# Varying a nanobody against a HepT-like protein

The target is a HepT-like ribonuclease domain-containing protein from Brevibacterium. The site is a largely helical surface that mixes charged, small polar and hydrophobic side chains.

Target sequence: MDFDRANIRTELRAILRRTQSVAATAREEFSDGTASYDIAGIAIIRLASLTERAEFAIWMKLLTKDEVLSIRATRNIVAHAGYASMDDDRFWDTVTKRVPELIERLLSSEE

Starting nanobody sequence: ELQLVESGGGLVQAGGSLTVSCAASGFTLSRYIMHWSRQAPGKERELVATIFIFPVTKYADTVKGRFTISRDNAKNTLYLQMNSLKPEDTAMYYCARPEPRDSDKLYWGQGTQVTVSG

Computed backbone of the complex, before any changes:
Amino acid sequence: MDFDRANIRTELRAILRRTQSVAATAREEFSDGTASYDIAGIAIIRLASLTERAEFAIWMKLLTKDEVLSIRATRNIVAHAGYASMDDDRFWDTVTKRVPELIERLLSSEE
Amino acid sequence: ELQLVESGGGLVQAGGSLTVSCAASGFTLSRYIMHWSRQAPGKERELVATIFIFPVTKYADTVKGRFTISRDNAKNTLYLQMNSLKPEDTAMYYCARPEPRDSDKLYWGQGTQVTVSG
């Protein structure tokens, strides 16, 4: 249990660093085929995977059902290379603003 | 107190365009998955478009490429832009939000009528 919580927190921080890395780049260079776009995709995949792990259950209480569904829907686009249906402005906002805010909420609740 | 108020419906010629709006109050619209549905006379209500909290939108096959769901977070308002309208798009259009405790149950607005004449 305590090892599981430490592992979850480590993963949350790793995802947050990925989102910060994306935010440090220019929006104008954020499109399919760029490094920041791939990092954004990885951040979403890892976050969705966390929501599916049994040891994440205590953090699930801090997420709304709609937030969880939206994370997983975004992962499905990213994982299937369905970027043609991706709104890049909203994807940028999600990764640089919405996801960091969500992760900070999850991390602060443990203190 | 939760309210969804649709507006912007009317009569439009086939091939034309129309945007309907849904003003939300009592909750922050951008924190929920939101839907547009429609019901033609004598038909069952059908899902038309969905906008997720994140960048995902989904559409019924009958409207793909013609309809666009969007939202304005500052105005707490949901939109459905309808282009290349056909007579079969004639319906009462409703916006909807999922109930927090039962995702199969939706809160509905009162609807706005869209009539497409050929």

Every structure and every judgement about binding here comes from computation, not experiment. Residues are numbered sequentially along each chain, not by an antibody scheme. Each round makes replacements in the nanobody and compares the result with the baseline, the best design so far.

## Round 1: p.Val56Thr

The CDR2 replacement p.Val56Thr is expected to hurt. Val56 rests against target Ala73, Thr74 and Ile77, whereas the variant cannot be placed reliably. Threonine keeps valine's shape but trades a methyl for a hydroxyl, which probably suits this mostly nonpolar patch poorly.

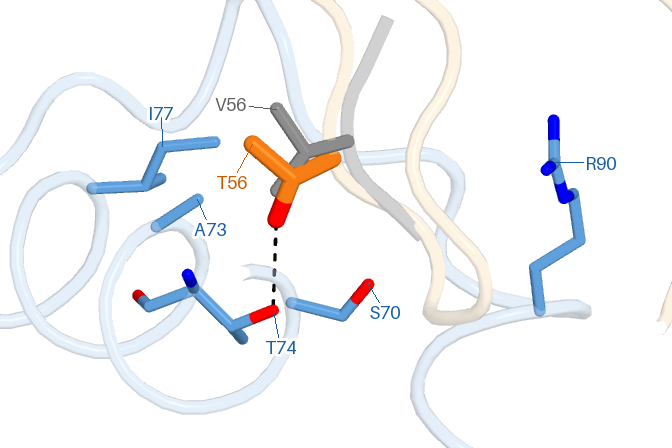
The p.Val56Thr replacement, old side chain gray and new orange, with target residues including Ala73, Thr74 and Ile77 in blue. Throughout, dashed lines are the polar contacts of just the one model drawn; the discussion ignores those that don't recur across predictions.

## Round 2: p.Ile53Asn and p.Val56Tyr

Together, p.Ile53Asn and p.Val56Tyr are expected to hurt. In CDR2, Ile53 lies against target Asp66, Glu67 and Ser70. No dependable complex emerges for the variant, and either polarity at 53 or bulk at 56 could be responsible. The start remains the baseline.

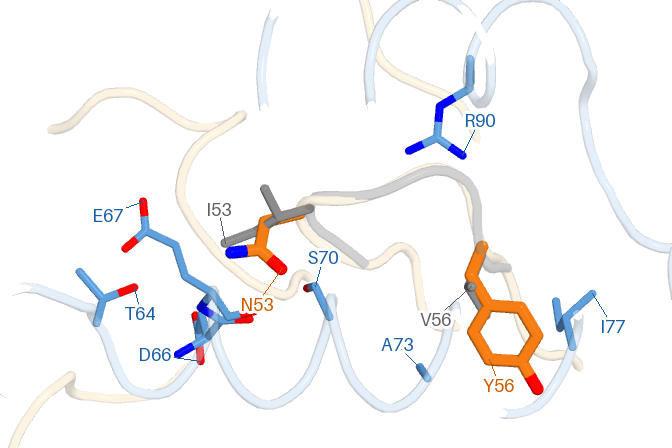
The p.Ile53Asn and p.Val56Tyr variant overlaid on the earlier pose, with target Asp66, Ser70 and Ile77.

## Round 3: p.Pro55Gly and p.Pro100Gly

The pair p.Pro55Gly and p.Pro100Gly is expected to help greatly and enters the baseline. In CDR2, Pro55 contacts target Thr74, Met86, Arg90, Phe91 and Thr94, with a backbone hydrogen bond to Arg90. Gly55 only grazes Arg90. Position 100, in CDR3, makes no lasting contact in either form, but binder Arg101 now meets target Thr64, and binder Asp104 forms a salt bridge with target Lys65.

The loss of packing does not explain the gain. Proline restricts the backbone, so glycine may let a loop settle more comfortably, although neither replacement can be credited alone.

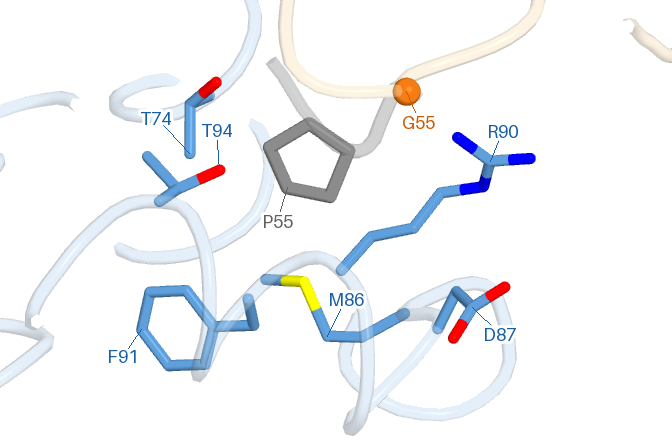
The p.Pro55Gly replacement with target Thr74, Met86, Arg90, Phe91 and Thr94.

## Round 4: p.Ile33Arg and p.Val56Phe

Combining p.Ile33Arg with p.Val56Phe is expected to hurt badly. Ile33, in CDR1, sits against target Asp66 and Leu69 and makes a backbone hydrogen bond to Asp66. The variant's position is uncertain. Arginine could in principle pair with the aspartate but may suit the leucine poorly, while phenylalanine may crowd the patch that Val56 occupies.

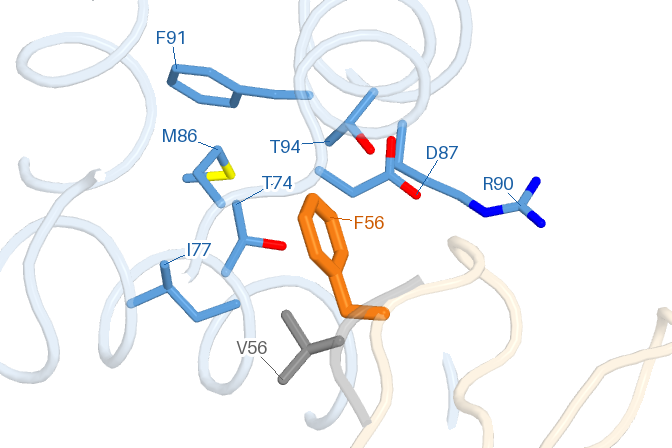
The p.Val56Phe replacement with target Thr74, Ile77, Met86 and Phe91.

## Round 5: p.Ile33Met and p.Ile53Gly

Introducing p.Ile33Met and p.Ile53Gly is expected to hurt severely. Both isoleucines press on target Asp66, and without them no clear binding geometry is predicted. Methionine is hydrophobic but more flexible, and glycine has no side chain, so either may loosen the packing.

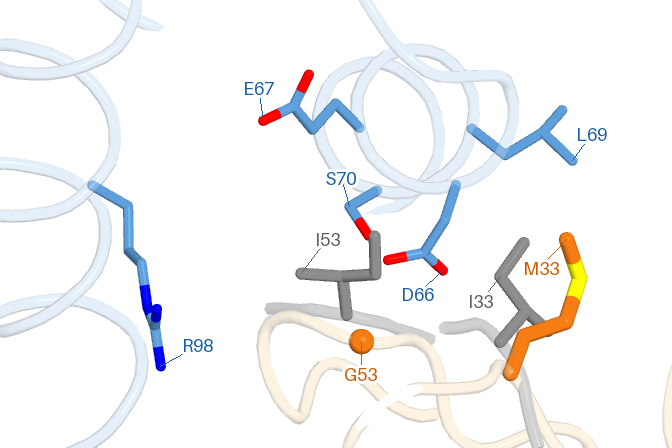
The p.Ile53Gly and p.Ile33Met replacements with target Asp66, Glu67, Leu69 and Ser70.

## Round 6: p.Ser30Lys and p.Phe54Trp

The replacements p.Ser30Lys and p.Phe54Trp are expected to hurt greatly. Ser30, in CDR1, makes a backbone hydrogen bond to target Arg98, while Phe54, in CDR2, nestles among target Ser70, Ile71, Thr94 and Arg98. The variant finds no convincing fit. Lysine may repel the arginine, and tryptophan may be too large.

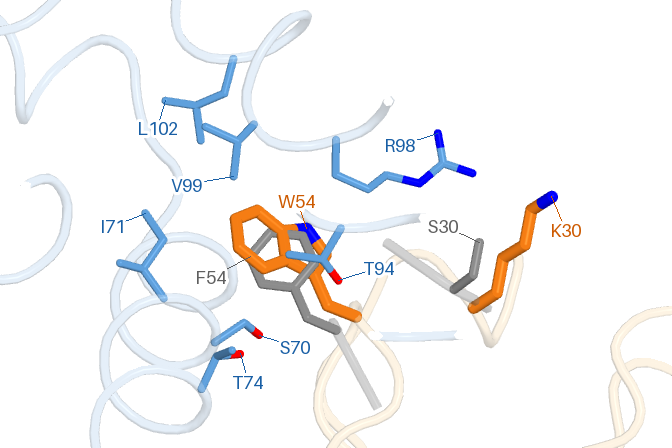
The p.Phe54Trp and p.Ser30Lys replacements with target Ile71, Thr94 and Arg98.

## Round 7: p.Phe54Thr and p.Asp102Glu

Paired with p.Asp102Glu, p.Phe54Thr is expected to hurt badly. Asp102, in CDR3, only brushes target Lys65, and glutamate keeps its charge. Losing the well-packed Phe54 ring seems the likelier cause, but the variant's contacts are too uncertain to tell.

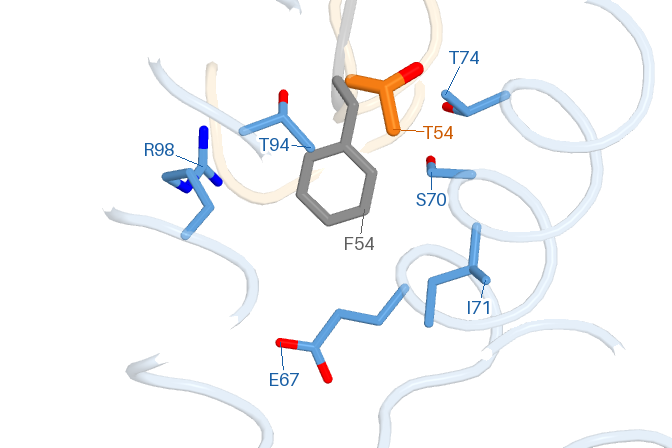
The p.Phe54Thr replacement overlaid on the earlier pose, with target Ser70, Ile71, Thr94 and Arg98.

## Round 8: p.Ser30Val and p.Phe52Ile

Jointly, p.Ser30Val and p.Phe52Ile are expected to hurt severely. Phe52, in CDR2, covers target Leu69, Ser70 and Ala73, and the variant has no trustworthy placement. Isoleucine may not span this helical surface as a flat ring does, while valine removes a polar group near target Arg98.

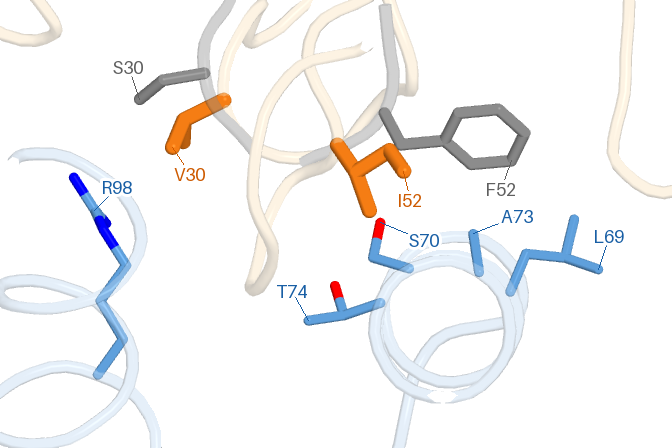
The p.Phe52Ile and p.Ser30Val replacements with target Leu69, Ser70, Ala73 and Arg98.

## Round 9: p.Pro98Ser and p.Gly100Gln

In CDR3, p.Pro98Ser and p.Gly100Gln are expected to help, and both are carried forward. Binder Pro98 scarcely reaches target Asp66, but Ser98 hydrogen-bonds to it. Where Gly100 has no steady partner, Gln100 bonds to Asp66 and to the backbone of target Lys65 and Asp66. These new donors plausibly outweigh the accompanying loss of the binder's Arg101 packing and Asp104 salt bridge, though their separate contributions are unknown.

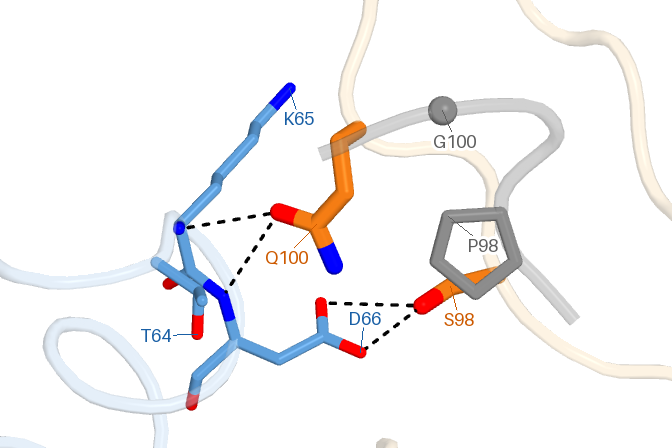
The p.Gly100Gln and p.Pro98Ser replacements with target Thr64, Lys65 and Asp66.

## Round 10: p.Tyr32Lys and p.Phe54Leu

Applied to this baseline, p.Tyr32Lys and p.Phe54Leu are expected to hurt greatly. In CDR1, Lys32 only skims target Asp66, just as tyrosine does. Leu54 retains target Ser70, Ile71 and Thr94, adding a backbone hydrogen bond to Thr94, but no longer packs against Arg98. Binder Ile53 gains a backbone bond to that arginine, while Val56 loses target Ala73. The extra bonds may be poor compensation for aromatic packing.

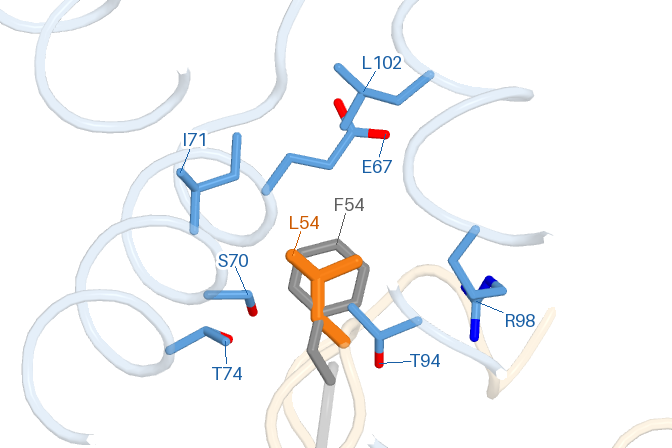
The p.Phe54Leu replacement with target Ser70, Ile71, Thr94 and Arg98.

## Round 11: p.Ile33Val and p.Val56Thr

The combination of p.Ile33Val and p.Val56Thr is expected to hurt badly. The shorter Val33 holds target Asp66 but loses Leu69, and Thr56 keeps target Ala73 and Ile77 but loses Thr74. Binder Ser30 also gives up its bond to target Arg98. Thinner hydrophobic packing is a reasonable explanation, consistent with round 1.

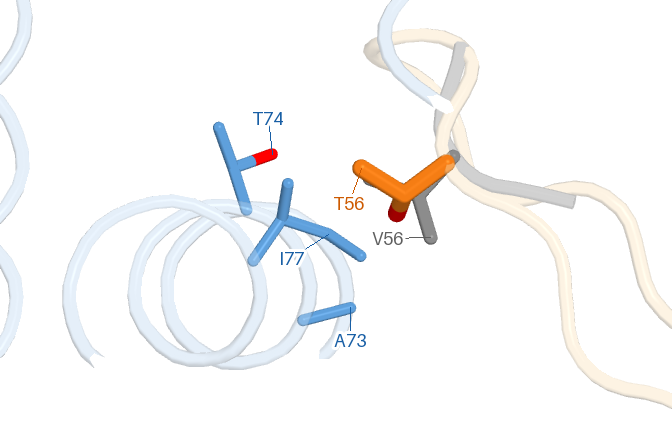
The p.Val56Thr replacement with target Ala73, Thr74 and Ile77.

## Round 12: p.Ile53Val and p.Gln100Ser

Little difference is expected from p.Ile53Val with p.Gln100Ser, so the baseline stands. Val53 loses packing against target Glu67 and Ser70, Ser100 lacks glutamine's hydrogen bonds, and Ser30 loses its backbone bond. Gains may offset this: Val53 makes a backbone bond to target Arg98, and binder Ile51 and Phe52 engage target Arg90.

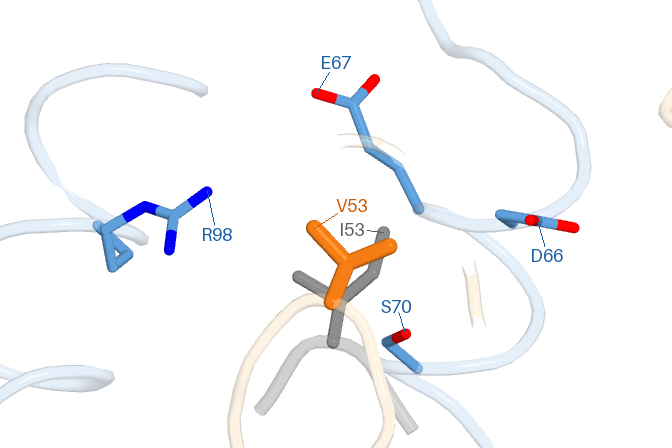
The p.Ile53Val replacement with target Asp66, Glu67, Ser70 and Arg98.

## Round 13: p.Ile33Thr

By itself, p.Ile33Thr is expected to hurt severely. Isoleucine's contacts with target Asp66 and Leu69 give way to an ill-defined complex. Threonine is also branched, but is probably too short and polar to cover the leucine.

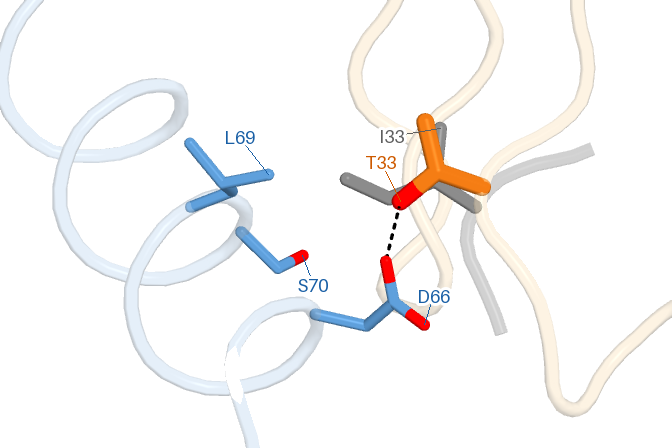
The p.Ile33Thr replacement with target Asp66, Leu69 and Ser70.

## Round 14: p.Phe54Val

The single replacement p.Phe54Val is expected to hurt greatly. The variant has no settled orientation, presumably because valine cannot fill the ring's space between target Ile71, Thr94 and Arg98. Hydrophobicity alone appears insufficient here.

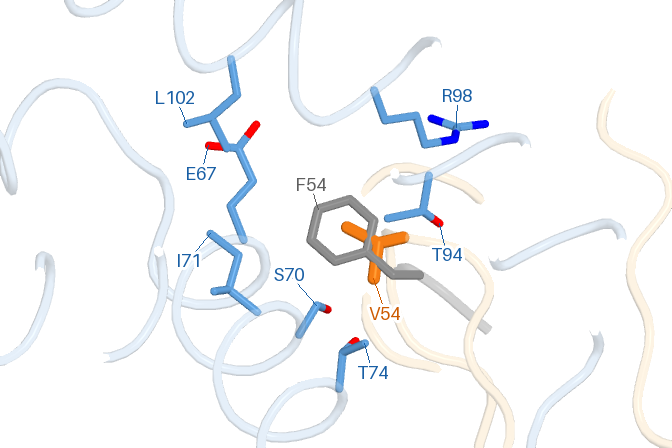
The p.Phe54Val replacement with target Ser70, Ile71, Thr94 and Arg98.

## Round 15: p.Ile53Val

Taken alone, p.Ile53Val is expected to hurt. Valine keeps isoleucine's contacts with target Asp66, Glu67 and Ser70 and adds a backbone bond to Arg98. Binder Phe54 gains target Leu102, while Val56 loses target Thr74. These mixed shifts do not clearly explain the result.

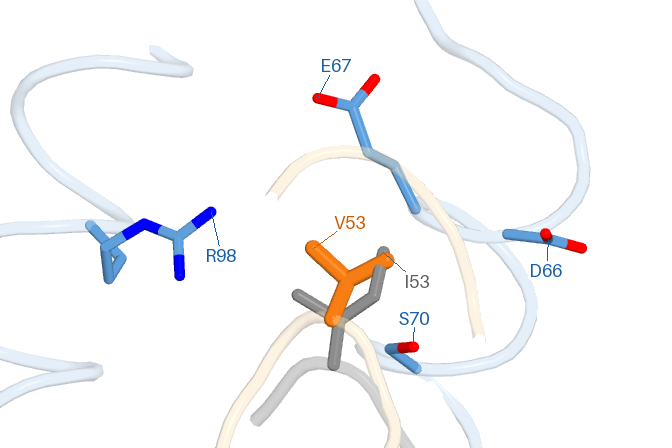
The p.Ile53Val replacement with target Asp66, Glu67, Ser70 and Arg98.

## Round 16: p.Ser30Asp

In CDR1, p.Ser30Asp is expected to help and joins the baseline. Asp30 preserves serine's backbone hydrogen bond to target Arg98 and adds a salt bridge to it. Placing a complementary charge at an existing contact is the likely benefit.

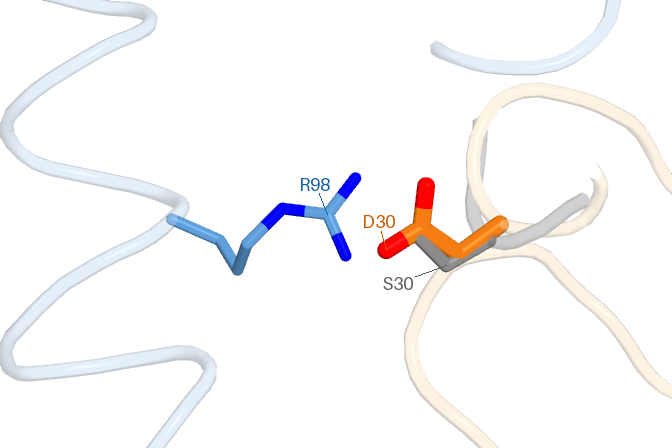
The p.Ser30Asp replacement with target Arg98.

## Round 17: p.Tyr32Arg and p.Phe54Thr

Making both p.Tyr32Arg and p.Phe54Thr is expected to hurt badly. Tyr32 has only a glancing contact with target Asp66, whereas Phe54 packs extensively and makes a backbone bond to target Thr94. The variant cannot be positioned with confidence. Given round 14, removal of the Phe54 ring is the stronger suspect.

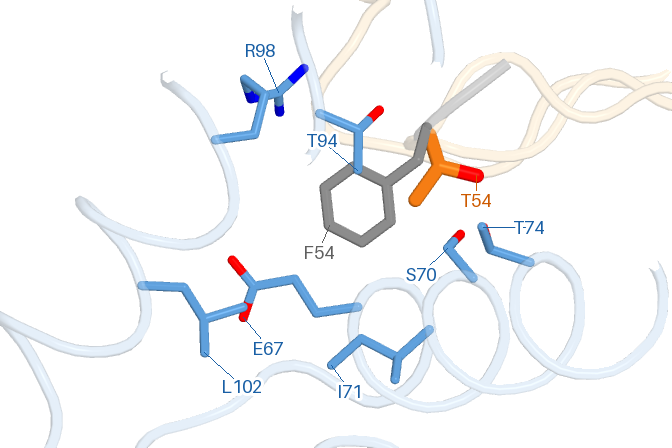
The p.Phe54Thr replacement overlaid on the earlier pose, with target Ile71, Thr94 and Arg98.

## The resulting design: p.Ser30Asp, p.Pro55Gly, p.Pro98Ser and p.Pro100Gln

The round 16 design is the best overall, with a predicted interface far better than that of the start.

Final sequence: ELQLVESGGGLVQAGGSLTVSCAASGFTLDRYIMHWSRQAPGKERELVATIFIFGVTKYADTVKGRFTISRDNAKNTLYLQMNSLKPEDTAMYYCARSEQRDSDKLYWGQGTQVTVSG

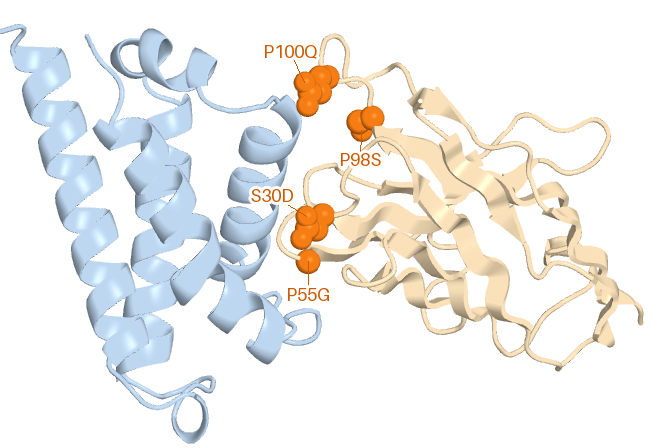
The final complex, target pale blue and binder pale orange, with side chains that differ from the start as orange spheres.

The predictions favor a closely fitted hydrophobic face on the binder: Ile33 against target Asp66 and Leu69, Phe52 over target Leu69, Ser70 and Ala73, and Ile53 beside target Asp66, Glu67 and Ser70. They also favor the Phe54 ring among target Ser70, Ile71, Thr94 and Arg98, and a compact, nonpolar Val56 on target Ala73, Thr74 and Ile77.

Around this face, they favor an acidic residue at binder position 30 to meet target Arg98. Glycine at 55 and hydrogen-bond donors at binder positions 98 and 100 are supported only by paired replacements, and the CDR3 bonds are not among the final model's main contacts.

The predictions argue most directly against shrinking Ile53 or Phe54 and against putting threonine at 33 or 56. Larger rings at 54 or 56, loss of the ring at 52 and positive charges at 30, 32 or 33 also look unfavorable, although each appears only alongside another replacement.